# Changing a nanobody against a YwgA family protein

The target was a YwgA family protein from Bacillota.

Target sequence: MLPDHAKIMALLEDTEEVIGRKKLQKIVYIGKKLNLPFQEKYTFRMYGPYSEELTLRLEELCGLGLITECKETKAGYYQYRYELSEDGASFLEKFPLDWPAERAKPVLQSLNNQSARFLELVSTMLYFDHLPNEAVETRVAELKKSQNYRPEEFKEGWEYIESLQNQ

Starting nanobody sequence: EVQLVESGGRLVRTGGSLRLSCAASGDTFSILYMGWFRQAPGKEREVVAEILPSSGRTWHADFVKGRFTISRDNAKNTVYLQMNSLKPEDTAVYYCAALVRESSGGVGLHWGQGTQVTVSS

Here is the predicted structure of the unmutated complex.
Amino acid sequence: MLPDHAKIMALLEDTEEVIGRKKLQKIVYIGKKLNLPFQEKYTFRMYGPYSEELTLRLEELCGLGLITECKETKAGYYQYRYELSEDGASFLEKFPLDWPAERAKPVLQSLNNQSARFLELVSTMLYFDHLPNEAVETRVAELKKSQNYRPEEFKEGWEYIESLQNQ
Amino acid sequence: EVQLVESGGRLVRTGGSLRLSCAASGDTFSILYMGWFRQAPGKEREVVAEILPSSGRTWHADFVKGRFTISRDNAKNTVYLQMNSLKPEDTAVYYCAALVRESSGGVGLHWGQGTQVTVSS
Repeated sequence: MLPDHAKIMALLEDTEEVIGRKKLQKIVYIGKKLNLPFQEKYTFRMYGPYSEELTLRLEELCGLGLITECKETKAGYYQYRYELSEDGASFLEKFPLDWPAERAKPVLQSLNNQSARFLELVSTMLYFDHLPNEAVETRVAELKKSQNYRPEEFKEGWEYIESLQNQ
Repeated sequence: EVQLVESGGRLVRTGGSLRLSCAASGDTFSILYMGWFRQAPGKEREVVAEILPSSGRTWHADFVKGRFTISRDNAKNTVYLQMNSLKPEDTAVYYCAALVRESSGGVGLHWGQGTQVTVSS
């Protein structure tokens, strides 16, 4: 239980902040597919891979005061900022966590620097990674038809996945 | 300041049973989490069992599932670890941990000093 909470806190320590509930879901999913030891179970939803376990764990972390979720008003929309709290940082210093910190940090930072659109593409491609690449692209194009992903975006997605696998 | 005191660790034979206790004392307003961890010589400290007092939700590590049970006294700041069917590989120092909301509103993780459990063949 608490080791899995600590991994999310380590993610927020490495990224400093994650802006967007959906973005955090995708970062954890992609990290998991790239063999970071996240344990949250995912199903495929309207916005791609989604974990109810991660949502519950984030609510628990906020309730414990170990992370913060800050609602921010922007021009025409709201967004949610996730950060590790000072208490969360102190917790991590005292908690024995088996975590591949040297590999995880550059992967999580890279993922956090990507757009929500690109992470939606990459996460959906990885969901179908049991298929040949061409079949993956066909399935993603069908399921995400409204996104109008271009062939160049698929190429960028494959190159990005390969770059993270070689980290 | 919150202090955690474990008790109940001793020498027992393989297949035996033991109950550990951890009492929280001090100027504690609320306990948010309690857990049992263990550390065998030359090994990293590892989680054994955990409880969230607010919901009563518990977790047990796979290597103790069905043998160990974490519980809490509803009226006290005390957590227990019932250890059944003990094996030599359960030999370790057992530590209590608690996440505490203090009067200042801050949240902190606290550790006990540990209690030794030794399981003989």

All structures and binding outcomes described here were predicted by computer, and none was measured in an experiment.

## 1. G106S

The binder's G106, in CDR3, only grazed the target's D87. In the G106S variant, predicted binding was stronger than in the starting design, and the change was kept. Serine made the same marginal contact, so the contacts did not explain the gain. Being less flexible than glycine, it may have steadied the loop.

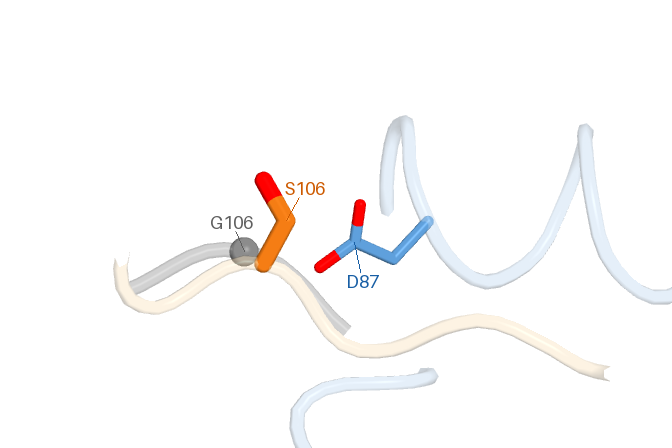
G106S beside the target's D87, with the old residue in gray, the new in orange and the target in blue. Throughout, dashed lines are the polar contacts of just the one model drawn; some don't hold up in repeat predictions, and the text doesn't count them.

## 2. P53L and S104G

Neither the binder's P53 in CDR2 nor its S104 in CDR3 had a lasting contact with the target. The prediction for P53L with S104G was that binding went sharply down. The variant could not be placed reliably on the target and was dropped. Losing a proline and adding a glycine can each loosen a loop, but neither change could be blamed individually.

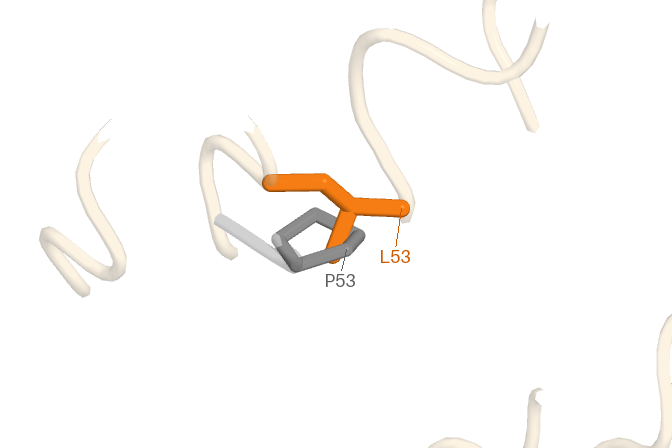
P53L, with no target residue near enough to be drawn.

## 3. Y33R and E50Y

The binder's Y33, in CDR1, rested against the target's L2. Its E50, in CDR2, touched the target's M1 and hydrogen-bonded to the backbone of M1 and L2. In this binder, Y33R with E50Y greatly reduced modelled binding, and both were discarded. No dependable complex emerged. A bulky tyrosine may have disrupted those hydrogen bonds, although the new charge at position 33 could also have mattered.

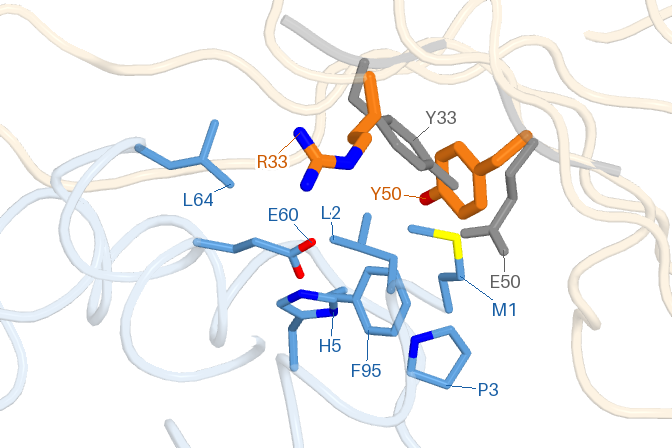
E50Y and Y33R laid onto the earlier design's pose, with the target's M1, L2, P3, H5, E60, L64 and F95.

## 4. S106G and V107P

In CDR3, the binder's S106 brushed the target's D87, while V107 hydrogen-bonded to it through its backbone. The computed verdict on S106G with V107P was a large loss, with no trustworthy binding arrangement. Since S106G merely restored the starting residue, proline was the likelier culprit: it restricts the backbone and has no amide hydrogen to donate. Neither change was kept.

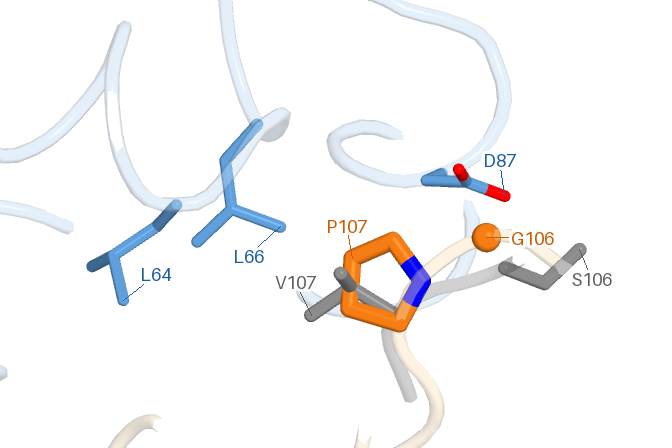
V107P and S106G near the target's L64, L66 and D87.

## 5. Y33F and V107K

Y33F removed the hydroxyl from the binder ring touching the target's L2, and V107K put a positive charge on the residue whose backbone bonded to the target's D87. This form was predicted to perform far worse than the best design so far and was set aside. Its placement was uncertain, leaving no contacts to show which change was responsible.

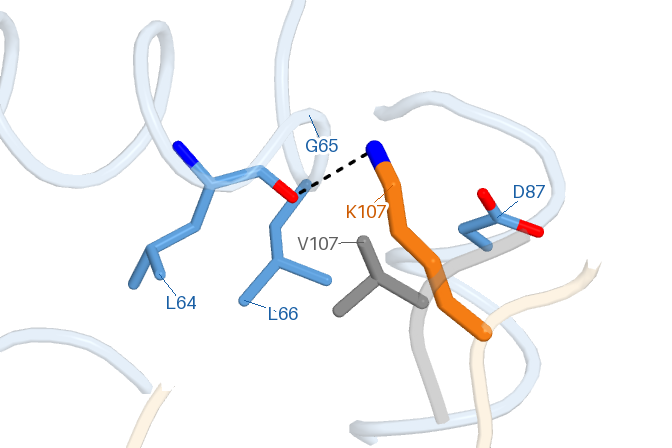
V107K with the target's L64, G65, L66 and D87.

## 6. T28I

The binder's T28, in CDR1, made no consistent target contact. With T28I, the direction of predicted binding was steeply downward, and threonine stayed. The complex had no reliable geometry, and direct contacts offered no explanation. Replacing a small polar residue with a hydrophobic one might have altered the loop's shape.

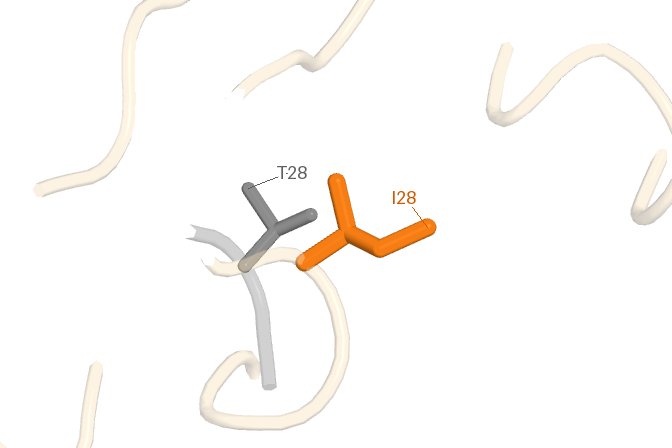
T28I laid onto the earlier design's pose, with no target residue close enough to show.

## 7. S106I and V107L

These changes put larger hydrophobic side chains at two CDR3 positions facing the target's D87, one barely reaching it and the other bonded to it through the backbone. In the S106I and V107L variant, computed binding was far weaker than in the best design so far. No convincing complex was found, and the pair was dropped. The added bulk may have shifted the loop away from D87.

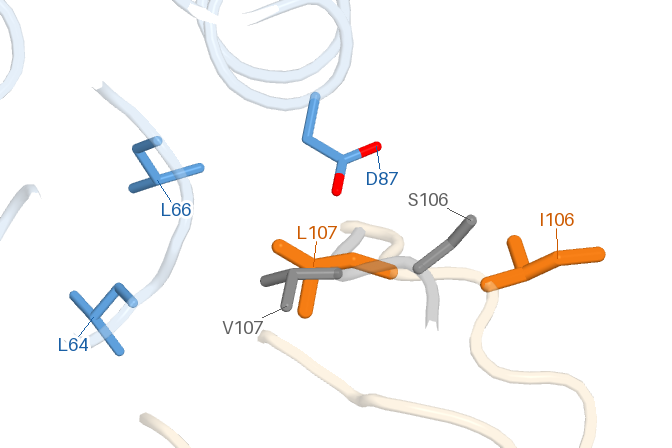
V107L and S106I beside the target's L64, L66 and D87.

## 8. E50L and W59Y

In CDR2, the binder's E50 and W59 both lay against the target's M1, and E50 also bonded to the backbone of M1 and L2. The call for E50L with W59Y was that predicted binding fell a long way. The binder's position was unresolved, and neither change went forward. Leucine's side chain cannot form hydrogen bonds, a plausible cause, though the smaller ring at position 59 may have contributed.

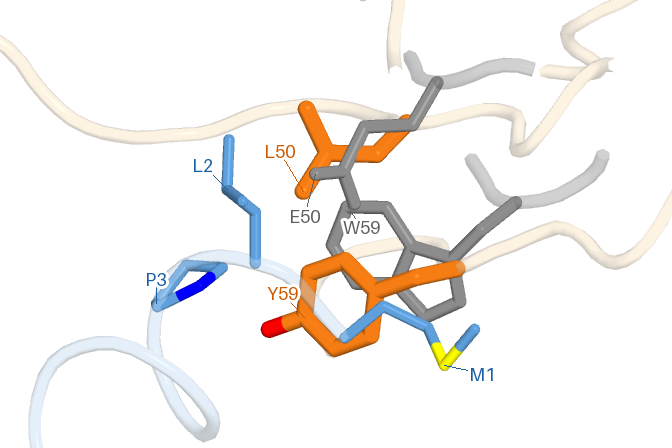
E50L and W59Y with the target's M1, L2 and P3.

## 9. I31T and E50D

I31T made a CDR1 residue with no regular target contact more polar. E50D shortened the binder's acid that held the backbone of the target's M1 and L2. Together they boosted predicted binding and joined G106S in the best design so far.

D50 preserved the glutamate's contacts, and T31 remained uninvolved. The binder's L52 gained contacts with the target's E60 and L64, and its R57 with the target's L56. Meanwhile, framework R45 left the target's P96, and framework W111 lost its hydrogen bond to the target's K94 backbone. The shorter acid may have drawn CDR2 closer, but its effect could not be separated from that of I31T.

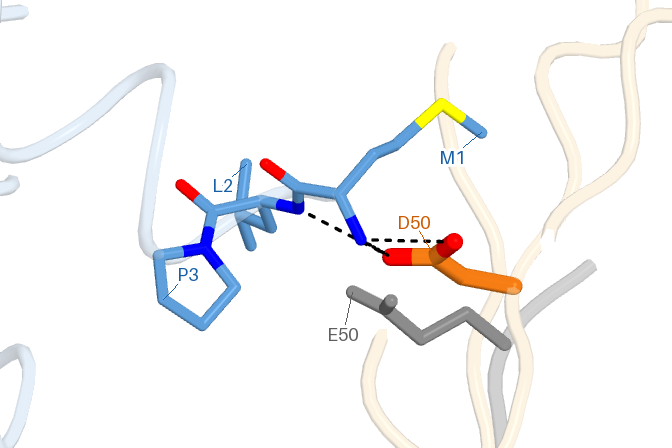
E50D next to the target's M1, L2 and P3.

## 10. D50E and E102R

D50E restored the longer acid beside the target's M1 and L2, while E102R reversed the charge of a CDR3 residue lacking any stable target contact. The predicted verdict was a heavy loss, so D50 and E102 stayed. No reliable structure showed why. Undoing the shortening may have cost something, but earlier designs had accommodated glutamate, which suggested a role for E102R too.

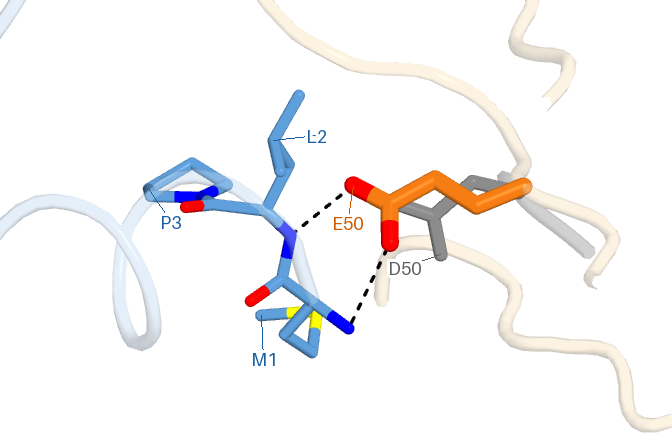
D50E next to the target's M1, L2 and P3.

## 11. P53L and L99I

The binder's P53 had no persistent target contact, whereas its L99, in CDR3, sat against the target's L64 and F91. The form with P53L and L99I was predicted to perform better than the best design so far, and both changes were carried forward.

I99 kept both partners and also reached the target's L2, as did framework F37. The binder's R45 regained the target's P96, and its W111 again bonded to the target's K94 backbone. Isoleucine, branching nearer the backbone, may have fitted this hydrophobic patch better. L53 made no steady contact but could have helped indirectly. Its presence here suggested that the loss in variant 2 depended on S104G or on the surrounding sequence.

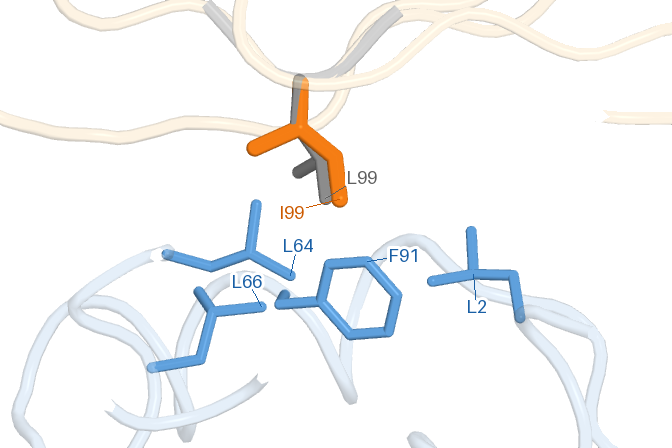
L99I among the target's L2, L64, L66 and F91.

## 12. L32F and R57K

The binder's L32, in CDR1, touched the target's L64. Its R57, in CDR2, lay against the target's L56 and formed a salt bridge with E60, while sitting near the target's own positively charged R57. For L32F with R57K, modelled binding moved downward, and the pair was rejected.

F32 still touched L64. K57 kept the salt bridge but exchanged L56 for the target's M1, and the binder's L52 lost L64. Preserving the charge apparently did not make up for the rearranged packing, which either change could have caused.

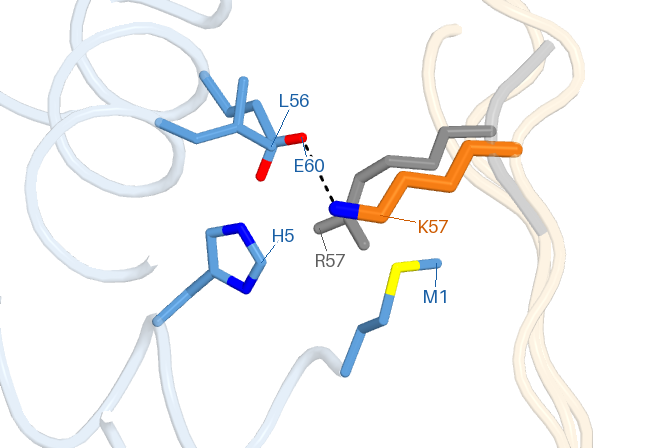
R57K with the target's M1, H5, L56 and E60.

## 13. Y33R and W59V

These changes replaced two aromatic binder residues, Y33 against the target's L2 and W59 against its M1. In this variant, binding was expected to be much weaker than in the best design so far, so both rings stayed.

R33 and V59 retained those partners, and R33 added a salt bridge to the target's E60. Framework V47 also reached M1. However, the binder's D50 lost its packing and hydrogen bond with M1, and its L52 lost E60. The new salt bridge seemingly could not offset a loosened hold on the target's N-terminus.

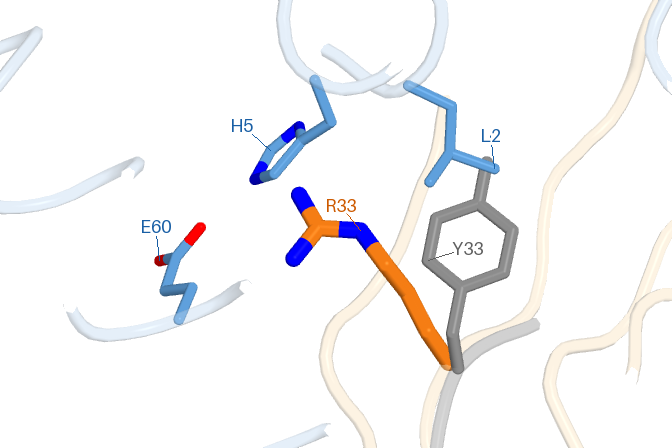
Y33R with the target's L2, H5 and E60.

## 14. Y33V and L52I

The binder's Y33 contacted the target's L2, while its L52, in CDR2, spanned the target's M1, E60 and L64. The call for Y33V with L52I was that computed binding dropped steeply, and neither was retained.

V33 touched L2 and L64, but I52 kept only E60. Contacts shifted elsewhere too: the binder's F37 traded the target's L2 for P96, its R45 lost P96, and its I99 lost L64. Although the binder's D50 gained packing against L2 and its R57 against M1, the two beta-branched replacements may have seated the interface less well overall.

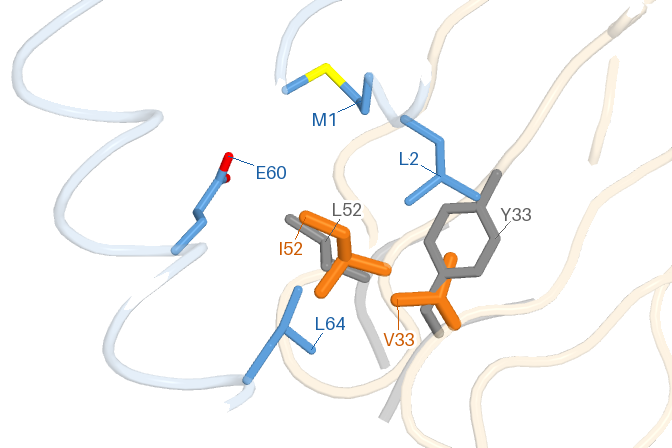
L52I and Y33V with the target's M1, L2, E60 and L64.

## 15. Y33I and R57F

Y33I removed the binder's ring beside the target's L2, and R57F removed the arginine that touched the target's L56 and paired with E60. In this binder, the two changes severely reduced predicted binding and were discarded. No credible bound arrangement emerged. Phenylalanine cannot form a salt bridge, which offered one explanation, and losing the tyrosine offered another.

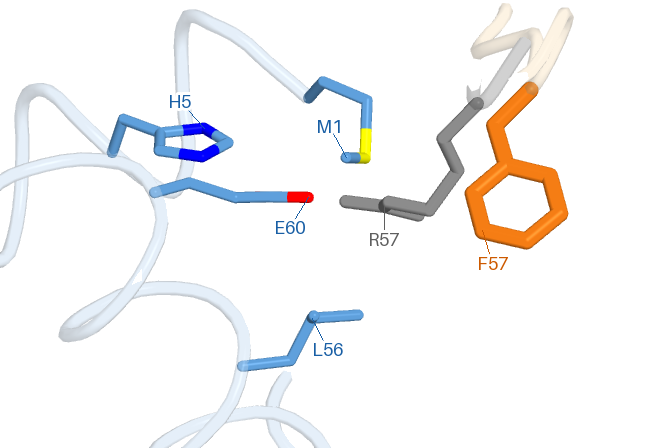
R57F near the target's M1, H5, L56 and E60.

## 16. W59R and I99V

The binder's W59 leaned on the target's M1, and its I99 on the target's L2, L64 and F91. With W59R and I99V, predicted binding showed no clear movement, so the best design so far stood. R59 still touched M1, now joined by the binder's R57, while V99 kept only F91. Extra contact at M1 may have balanced the reduced packing, or both changes may simply have been mild.

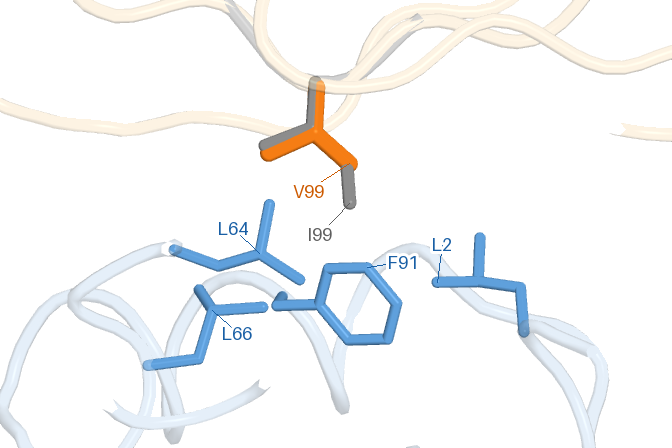
I99V with the target's L2, L64, L66 and F91.

## The final design and what this target wanted

The best design overall was variant 11, carrying I31T, E50D, P53L, L99I and G106S. It was predicted to bind far better than the starting design, with a confidently modelled interface.

Final sequence: EVQLVESGGRLVRTGGSLRLSCAASGDTFSTLYMGWFRQAPGKEREVVADILLSSGRTWHADFVKGRFTISRDNAKNTVYLQMNSLKPEDTAVYYCAAIVRESSGSVGLHWGQGTQVTVSS

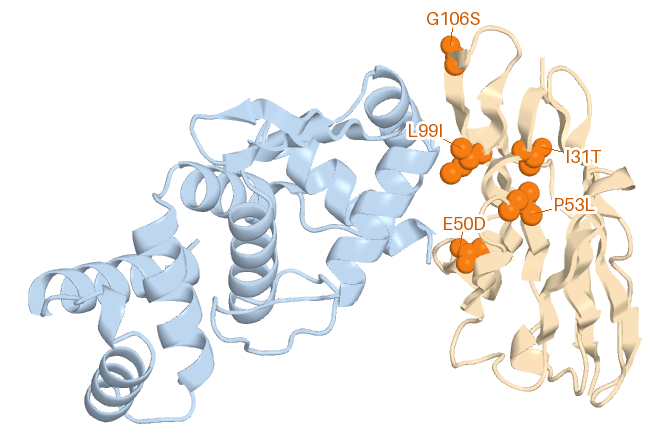
The final complex, with the target in pale blue, the binder in pale orange and side chains differing from the start as orange spheres.

The predictions favored an acid at binder position 50, aspartate in the best designs, holding the backbone of the target's M1 and L2. Around it they favored hydrophobic packing: the binder's L32, Y33, L52, W59 and I99 together covered the target's M1, L2, L64 and F91. The binder's R57 supplied a positive partner for the target's E60, and its V107 backbone bonded to the target's D87. The binder's F37, R45, L109 and W111 extended the interface across the target's K94 to P96.

The predictions argued against replacing the binder's Y33 or V107, or removing the acid at position 50 or the arginine at 57, though all that evidence came from paired changes. Positions 59 and 99 tolerated arginine and valine together. Residues without direct contacts also called for care, since T28I alone caused a large predicted loss.